# Fitting a minibinder to a type III secretion protein

A phenylalanine sits in a short loop between two helical stretches of our target, a type III secretion protein, of which this sequence may be a single domain. That ring is our landmark as we edit a 75-residue minibinder.

The target: MNATDKWLQWWAFAWRFAHPHWHTLDASPAEVRSLHASASTGFDIAPCLPCLPAASLMQLAQAPLSHYDALLQRVEHICRPTLPTTLDAAERLWCQRLGKVLRSQGWLEPADDVLQLLRAWVEPAVWQRLRLRFAPARIEALEQKPVPPISAAKLLTLWQTVLWHQLPADKESDHAVTPHD

The starting binder: SDHEKKLYDLYKDFLSKIKDEELKRQFKKFYKQFKEFFRALPNLGESDDDMEILLNDFKIMAKQLIKDFKRRKRQ

Folding the sequences together gives this model.
Amino acid sequence: MNATDKWLQWWAFAWRFAHPHWHTLDASPAEVRSLHASASTGFDIAPCLPCLPAASLMQLAQAPLSHYDALLQRVEHICRPTLPTTLDAAERLWCQRLGKVLRSQGWLEPADDVLQLLRAWVEPAVWQRLRLRFAPARIEALEQKPVPPISAAKLLTLWQTVLWHQLPADKESDHAVTPHD
Amino acid sequence: SDHEKKLYDLYKDFLSKIKDEELKRQFKKFYKQFKEFFRALPNLGESDDDMEILLNDFKIMAKQLIKDFKRRKRQ
Repeated sequence: MNATDKWLQWWAFAWRFAHPHWHTLDASPAEVRSLHASASTGFDIAPCLPCLPAASLMQLAQAPLSHYDALLQRVEHICRPTLPTTLDAAERLWCQRLGKVLRSQGWLEPADDVLQLLRAWVEPAVWQRLRLRFAPARIEALEQKPVPPISAAKLLTLWQTVLWHQLPADKESDHAVTPHD
Repeated sequence: SDHEKKLYDLYKDFLSKIKDEELKRQFKKFYKQFKEFFRALPNLGESDDDMEILLNDFKIMAKQLIKDFKRRKRQ
């Protein structure tokens, strides 16, 4: 199944990929339909036709939760470099340099969840589905605050740069290149 | 397929209730787009549950499209 098929499946049935705490039951067919029909009241999910996103966002939506943790750790250090971190010195320096370029100080209040920056970057319909990957208590807490008012250009630069950094350039140059063959 | 027939029947029911010609045109375009999405989903025809979910999604989206059109017309 290719990346576009996986994206469409996730878009249509996002709750199937959700963190377990979003469901009170592993659903029978009727229960799934009932939960989905009430999504606007319980999950703030509105059905809508998908658009095809940039490849990096499609990869992020399909990535394991460990990739999210690593990505968010770097975004945290880019925005709040004085907080403790387990990043090595090279990664800390990389994050601090990007933070200077973006002037990302003050993007987040001290108590803000770093996920606010993901919420601010993606389209609302994408966020309604993507947030399900995280624990509902975490999402409920962060959504009590407004979306941070950061320019779209800076958010795009942040996420494209961090995603490129964490997801090394596709080795199509090494995988498909035949100079040694 | 049987699933596409159920979708078509639902589409016709909504369409029969629309009087505004511009809204009819937008609704027909929406149906075509939804049907393409419906056909592109992998393994769709293998589960009645998937069918029920998507038919309900169509209903919700159709109602929202009509509501949004009426709101814009009042402005």

Every structure and outcome here is computed by a predictive model rather than measured. Each candidate is compared with the parent, the best design up to that point.

## 1. Position 41

We begin with leucine 41 to phenylalanine, on the binder's second helix, where the leucine rests against the target's Leu8 and Ala12. For binding, the edit is predicted to be beneficial.

The ring keeps those partners and reaches our landmark, Phe13, probably covering more hydrophobic surface. Binder Leu44 picks up target Asp5 and Gln9, while binder Phe37 loses Ala12 and Pro42 loses Met1. This candidate becomes the parent.

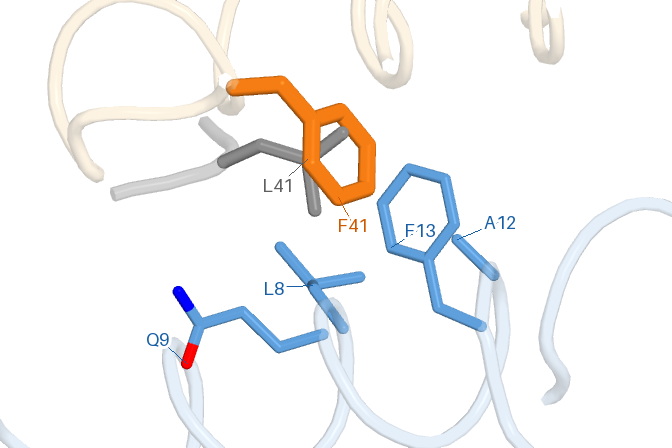
Leucine 41 to phenylalanine near Leu8, Gln9, Ala12 and Phe13, with the old side chain gray, the new one orange and target residues blue. Each close-up shows one of several predicted models, with close polar atoms joined by dashes; the discussion ignores those that don't recur across predictions.

## 2. Position 33

Next comes glutamine 33 to phenylalanine, on the same helix, where the glutamine only grazes target Leu49. In this variant, predicted recognition of the target is far poorer than in the parent.

The model cannot place the binder reliably. So slight an original contact does not explain the drop, and we keep glutamine.

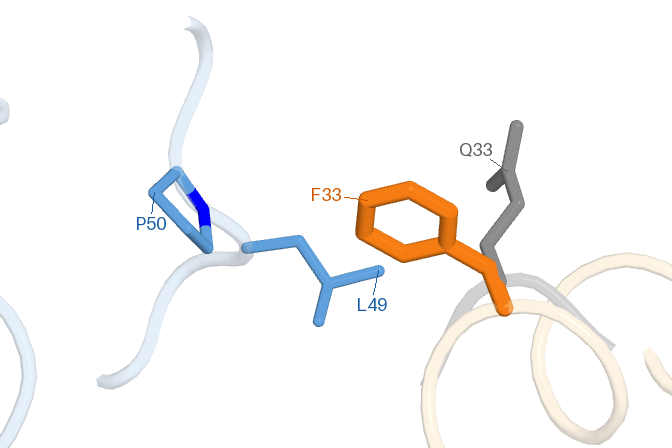
Glutamine 33 to phenylalanine beside target Leu49 and Pro50.

## 3. Position 46

In the binder's loop, we try glutamate 46 to isoleucine. The glutamate hydrogen-bonds to target Gln9, lies against Phe13 and forms a salt bridge with Arg16. With this edit, the binder is expected to bind less avidly.

Isoleucine retains only Phe13, and binder Met61 slips off target Leu49. The likely cost is losing a polar group where the target offers polar partners. The parent stands.

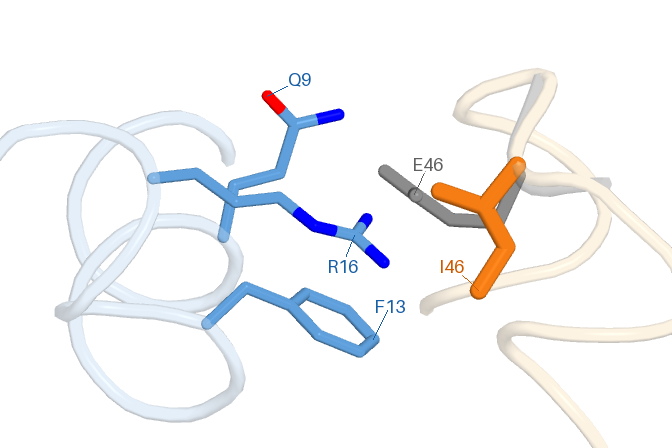
Glutamate 46 to isoleucine among target Gln9, Phe13 and Arg16.

## 4. Position 49

On the binder's third helix, aspartate 49 to alanine removes a side chain that just brushes target Leu35. When introduced, the edit has essentially no predicted effect on binding.

Alanine makes no lasting contact, which suggests the aspartate contributes little. We do not carry the edit forward.

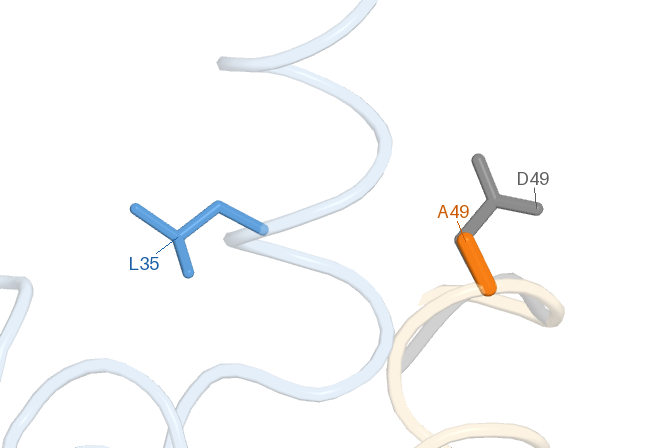
Aspartate 49 to alanine near target Leu35.

## 5. Positions 54 and 57

This candidate combines leucine 54 to asparagine with aspartate 57 to methionine. On the third helix, the leucine meets target Phe13 and the aspartate meets Pro47. By the model's reckoning, it is a much weaker binder than the parent.

No dependable pose emerges. Asparagine may be a poor neighbor for the aromatic ring, but we cannot separate the edits, and both are dropped.

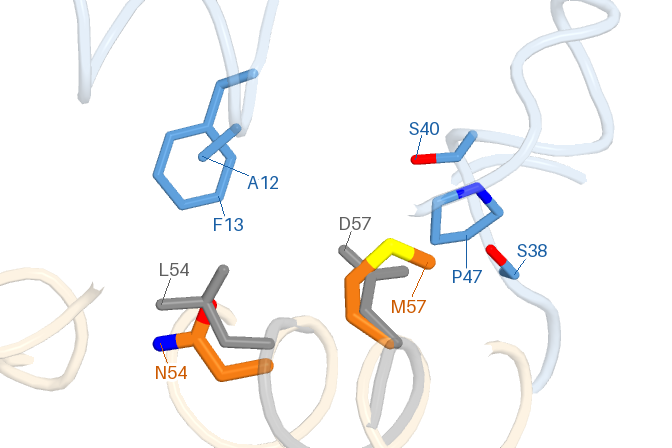
Leucine 54 to asparagine and aspartate 57 to methionine, laid onto the parent's pose near target Phe13, Ser40 and Pro47.

## 6. Position 61

Farther along that helix is methionine 61 to asparagine. The methionine lies across the target's Pro47, Cys48 and Leu49. As far as binding goes, the edit is predicted to be severely detrimental.

Asparagine hydrogen-bonds to the backbone of Pro47 but gives up the packing. A short polar group apparently cannot replace a long hydrophobic one on this loop. Methionine stays.

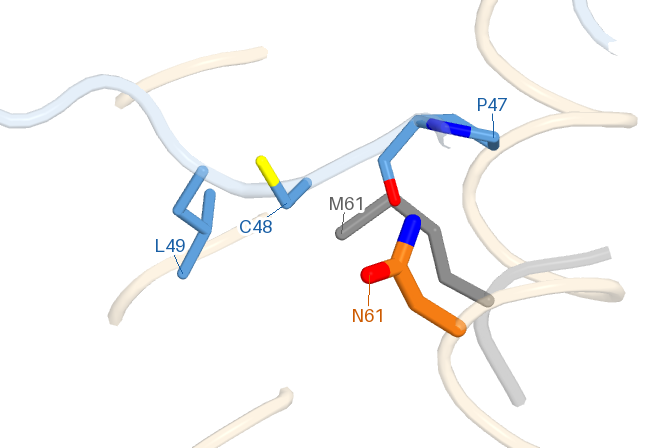
Methionine 61 to asparagine against target Pro47, Cys48 and Leu49.

## 7. Positions 57 and 60

Now we pair aspartate 57 to glutamine with isoleucine 60 to leucine. Both original residues touch target Pro47. Modelled recognition in this variant is poorer than in the parent.

Leu60 still meets the proline, but Gln57 trades it for a hydrogen bond to the backbone of target Ala12, and binder Met61 loses Leu49. The grip on the loop may loosen, though either edit could be responsible. We keep neither.

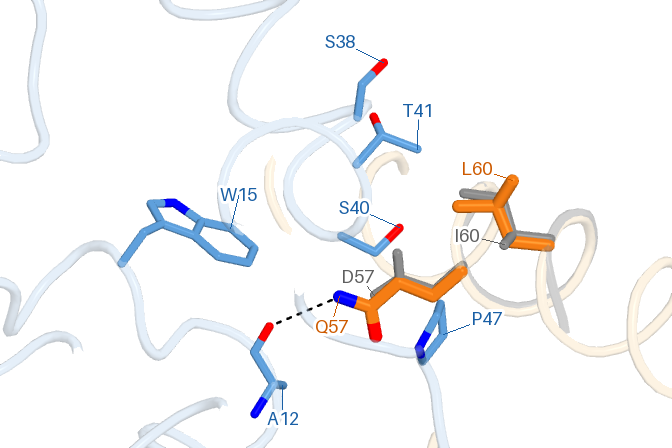
Aspartate 57 to glutamine and isoleucine 60 to leucine, with target Ala12, Trp15, Ser40 and Pro47.

## 8. Position 37

Back on the second helix, we make phenylalanine 37 to threonine. The ring spans the target's Leu8, Leu49 and Pro50. With threonine, the model suggests, the binder may well bind less avidly.

Only the Pro50 contact survives. Threonine is presumably too small to bridge the target's helix and loop, so the parent remains.

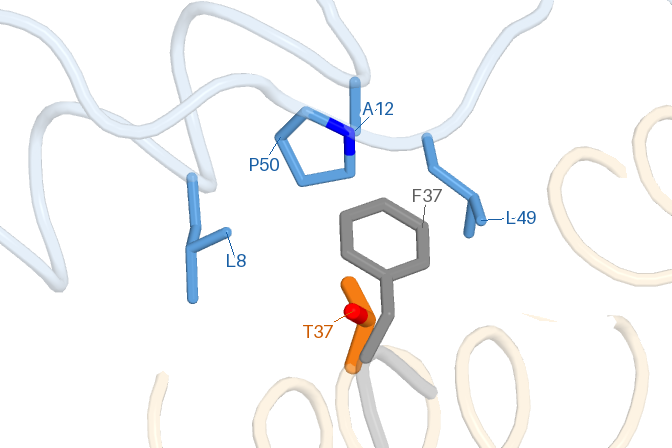
Phenylalanine 37 to threonine among target Leu8, Ala12, Leu49 and Pro50.

## 9. Positions 41 and 50

Here phenylalanine 41 to glutamate joins aspartate 50 to glutamate. The ring covers target Leu8, Ala12 and Phe13; the aspartate, on the third helix, touches Phe13 and pairs with Arg16. Together, the edits greatly impair predicted binding.

The model finds no trustworthy arrangement. Putting a charge on a hydrophobic patch seems the likelier culprit, though lengthening residue 50 could also matter. Both are discarded.

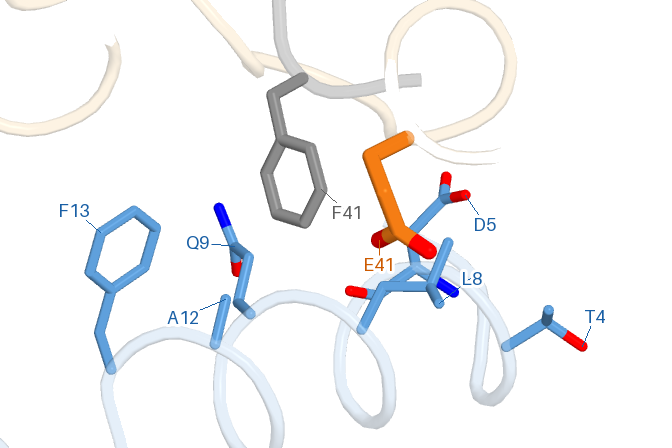
Phenylalanine 41 to glutamate, laid onto the parent's pose near target Leu8, Ala12 and Phe13.

## 10. Positions 34 and 57

We turn to phenylalanine 34 to tyrosine, on the second helix, with aspartate 57 to glutamate. The originals contact target Leu49 and Pro47, respectively. The model rates this variant a weaker binder than the parent.

Both contacts persist, and Glu57 even adds a hydrogen bond to target Ser40. The contacts leave this loss unexplained, and we retain the parent.

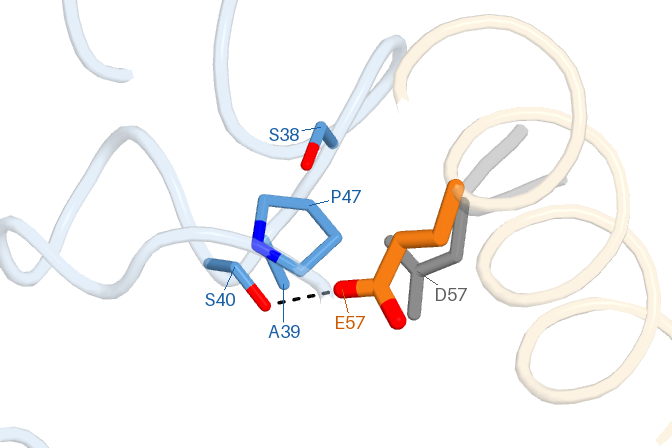
Aspartate 57 to glutamate near target Ser38, Ala39, Ser40 and Pro47.

## 11. Position 61

Methionine 61 to leucine revisits the side chain lying over target Pro47, Cys48 and Leu49. For binding, the computed effect is strongly detrimental.

Leucine reaches only Pro47. Like asparagine, it loses Cys48 and Leu49, so hydrophobicity alone seems insufficient: methionine's length and flexibility probably matter. Again, methionine stays.

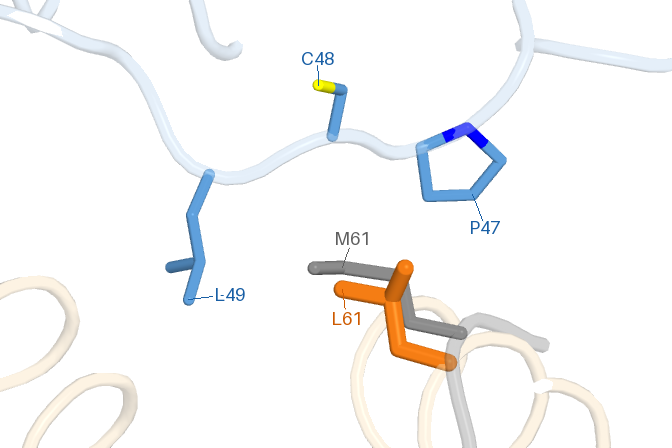
Methionine 61 to leucine against target Pro47, Cys48 and Leu49.

## 12. Position 33

With glutamine 33 to isoleucine, we return to a residue at the fringe of target Leu49. The variant's predicted recognition of the target falls far below the parent's.

As with phenylalanine, the pose is uncertain. Perhaps this position needs to be polar, but the contacts cannot tell us why. The edit is set aside.

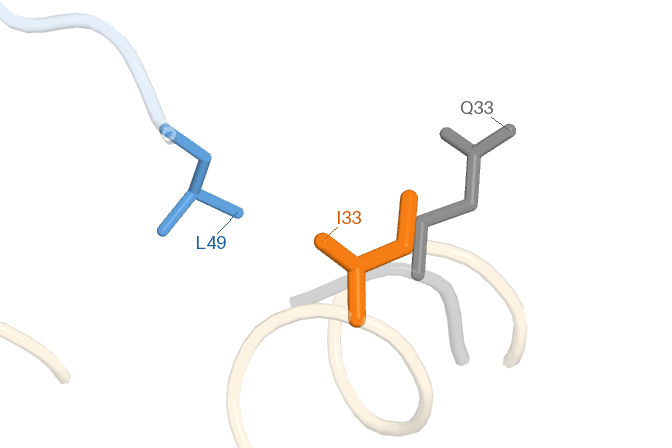
Glutamine 33 to isoleucine beside target Leu49.

## 13. Positions 40 and 49

Next, alanine 40 to arginine, on the second helix, accompanies aspartate 49 to serine. The originals make only glancing contact with target Leu8 and Leu35, respectively. With these edits, the binder is expected to bind much as before.

Arg40 leans on Leu8 and forms a salt bridge with target Asp5, binder Leu44 gains Met1, and Ser49 finds no regular partner. A salt bridge at the rim may earn little in competition with water. The parent is unchanged.

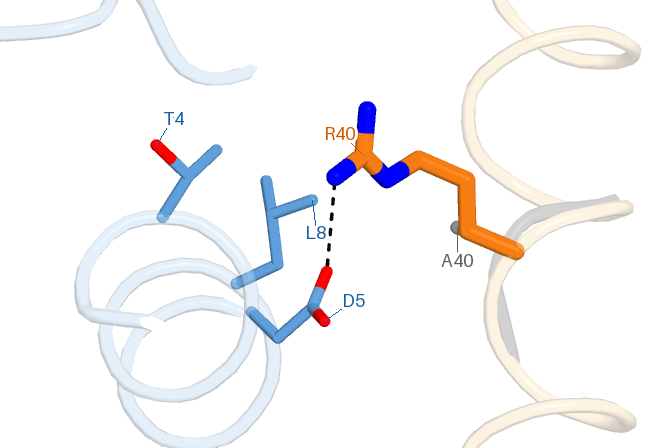
Alanine 40 to arginine near target Thr4, Asp5 and Leu8.

## 14. Positions 37 and 46

Now we combine phenylalanine 37 to tyrosine with glutamate 46 to asparagine. The ring contacts target Leu8, Leu49 and Pro50, and the glutamate contacts Gln9, Phe13 and Arg16. Introduced together, the edits improve predicted binding.

Tyrosine preserves the ring's contacts. Asparagine keeps only the hydrogen bond to Gln9, which isoleucine lost, hinting that this bond matters more than the salt bridge. Binder Met61 loses Leu49, so that contact appears dispensable. Nothing here explains the gain or assigns it to either edit, and both enter the new parent.

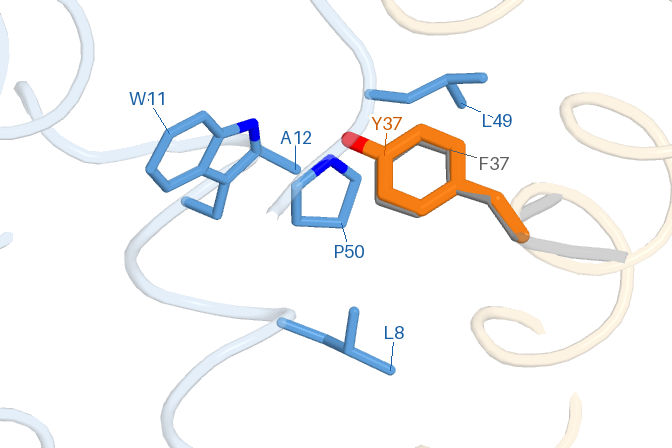
Phenylalanine 37 to tyrosine among target Leu8, Trp11, Ala12, Leu49 and Pro50.

## 15. Positions 56 and 70

On the third helix, we try asparagine 56 to aspartate and lysine 70 to tyrosine. The asparagine hydrogen-bonds to the backbone of target Ala37; the lysine has no consistent target partner. By the model's reckoning, this variant binds about as well as the parent.

Asp56 instead touches target Ser38 and forms a salt bridge with Arg33, while Tyr70 stays unengaged. Binder Asp57 gains hydrogen bonds to Ser38 and Ser40, and Ile60 meets Ala37, but Ile53 loses His36. The exchanges may simply cancel, and we adopt neither edit.

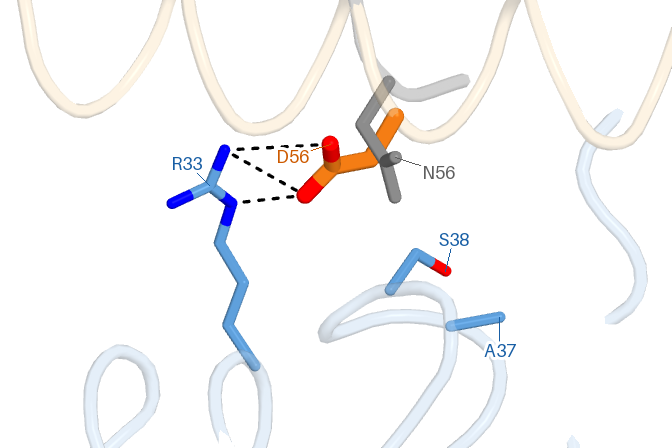
Asparagine 56 to aspartate near target Arg33, Ala37 and Ser38.

## 16. Positions 34 and 41

This candidate joins phenylalanine 34 to alanine with phenylalanine 41 to tyrosine. The first ring rests on target Leu49, the second on Leu8, Ala12 and Phe13. For binding, the pair is predicted to be highly detrimental.

Ala34 hardly reaches Leu49 and Tyr41 loses Leu8, although binder Met61 regains Leu49. Thinner hydrophobic packing at either position could account for the fall. Both phenylalanines stay.

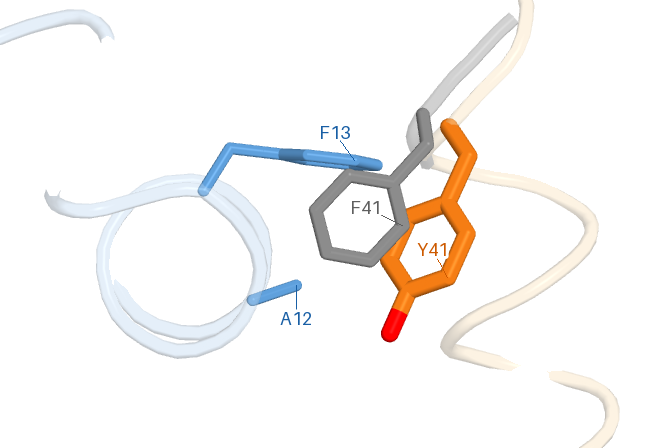
Phenylalanine 41 to tyrosine near target Ala12 and Phe13, with the parent laid onto the new pose.

## 17. Positions 44 and 56

Here we make leucine 44 to lysine, on the second helix, and asparagine 56 to glutamine. The leucine touches target Asp5 and Gln9; the asparagine bonds to Ala37's backbone. In this variant, predicted recognition roughly equals the parent's.

Lys44 forms a salt bridge with Asp5 but leaves Gln9, which binder Phe41 now touches. Gln56 loses the backbone bond and merely skims target Ser38. Gains and losses plausibly balance, and the parent stands.

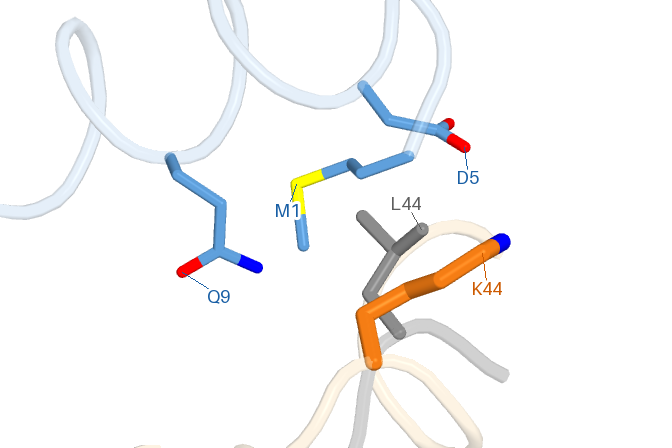
Leucine 44 to lysine near target Met1, Asp5 and Gln9.

## What this target wants

The best design is candidate 14, carrying leucine 41 to phenylalanine, phenylalanine 37 to tyrosine and glutamate 46 to asparagine. It is predicted to bind far better than the start, with a confidently modelled interface.

Its sequence: SDHEKKLYDLYKDFLSKIKDEELKRQFKKFYKQFKEYFRAFPNLGNSDDDMEILLNDFKIMAKQLIKDFKRRKRQ

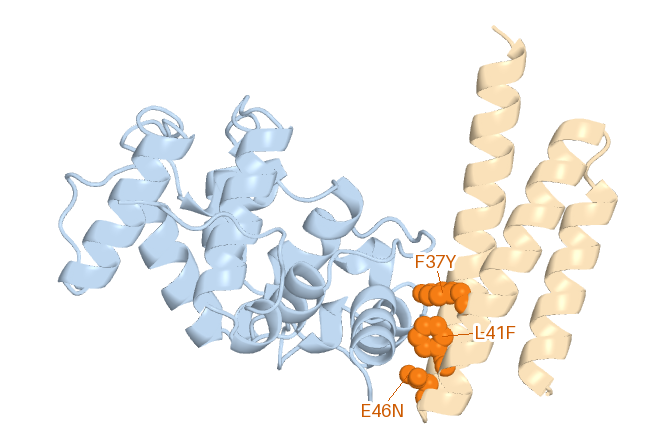
The final complex, with the target pale blue, the binder pale orange and side chains that differ from the start as orange spheres.

The predictions favor broad hydrophobic coverage of two target patches. Over Leu8, Ala12 and Phe13, they favor phenylalanine at binder position 41, with Ile53 and Leu54 also meeting Phe13. Over the loop from Pro47 to Pro50, they favor the long, flexible Met61, alongside Phe30, Phe34 and Ile60. An aromatic ring at 37 bridges the patches.

Around this core, the preferred binder keeps a hydrogen-bonding residue at 46 for target Gln9, and Asp50 opposite Arg16. Gln33 and Asp57 are best retained, although 57 is only ever edited in company. Positions 40, 44, 49, 56 and 70 appear tolerant, but candidates with new salt bridges at the rim show no predicted gain. Above all, the predictions argue against hydrophobic replacements at 33, and against shortening the core side chains or putting charge in their place.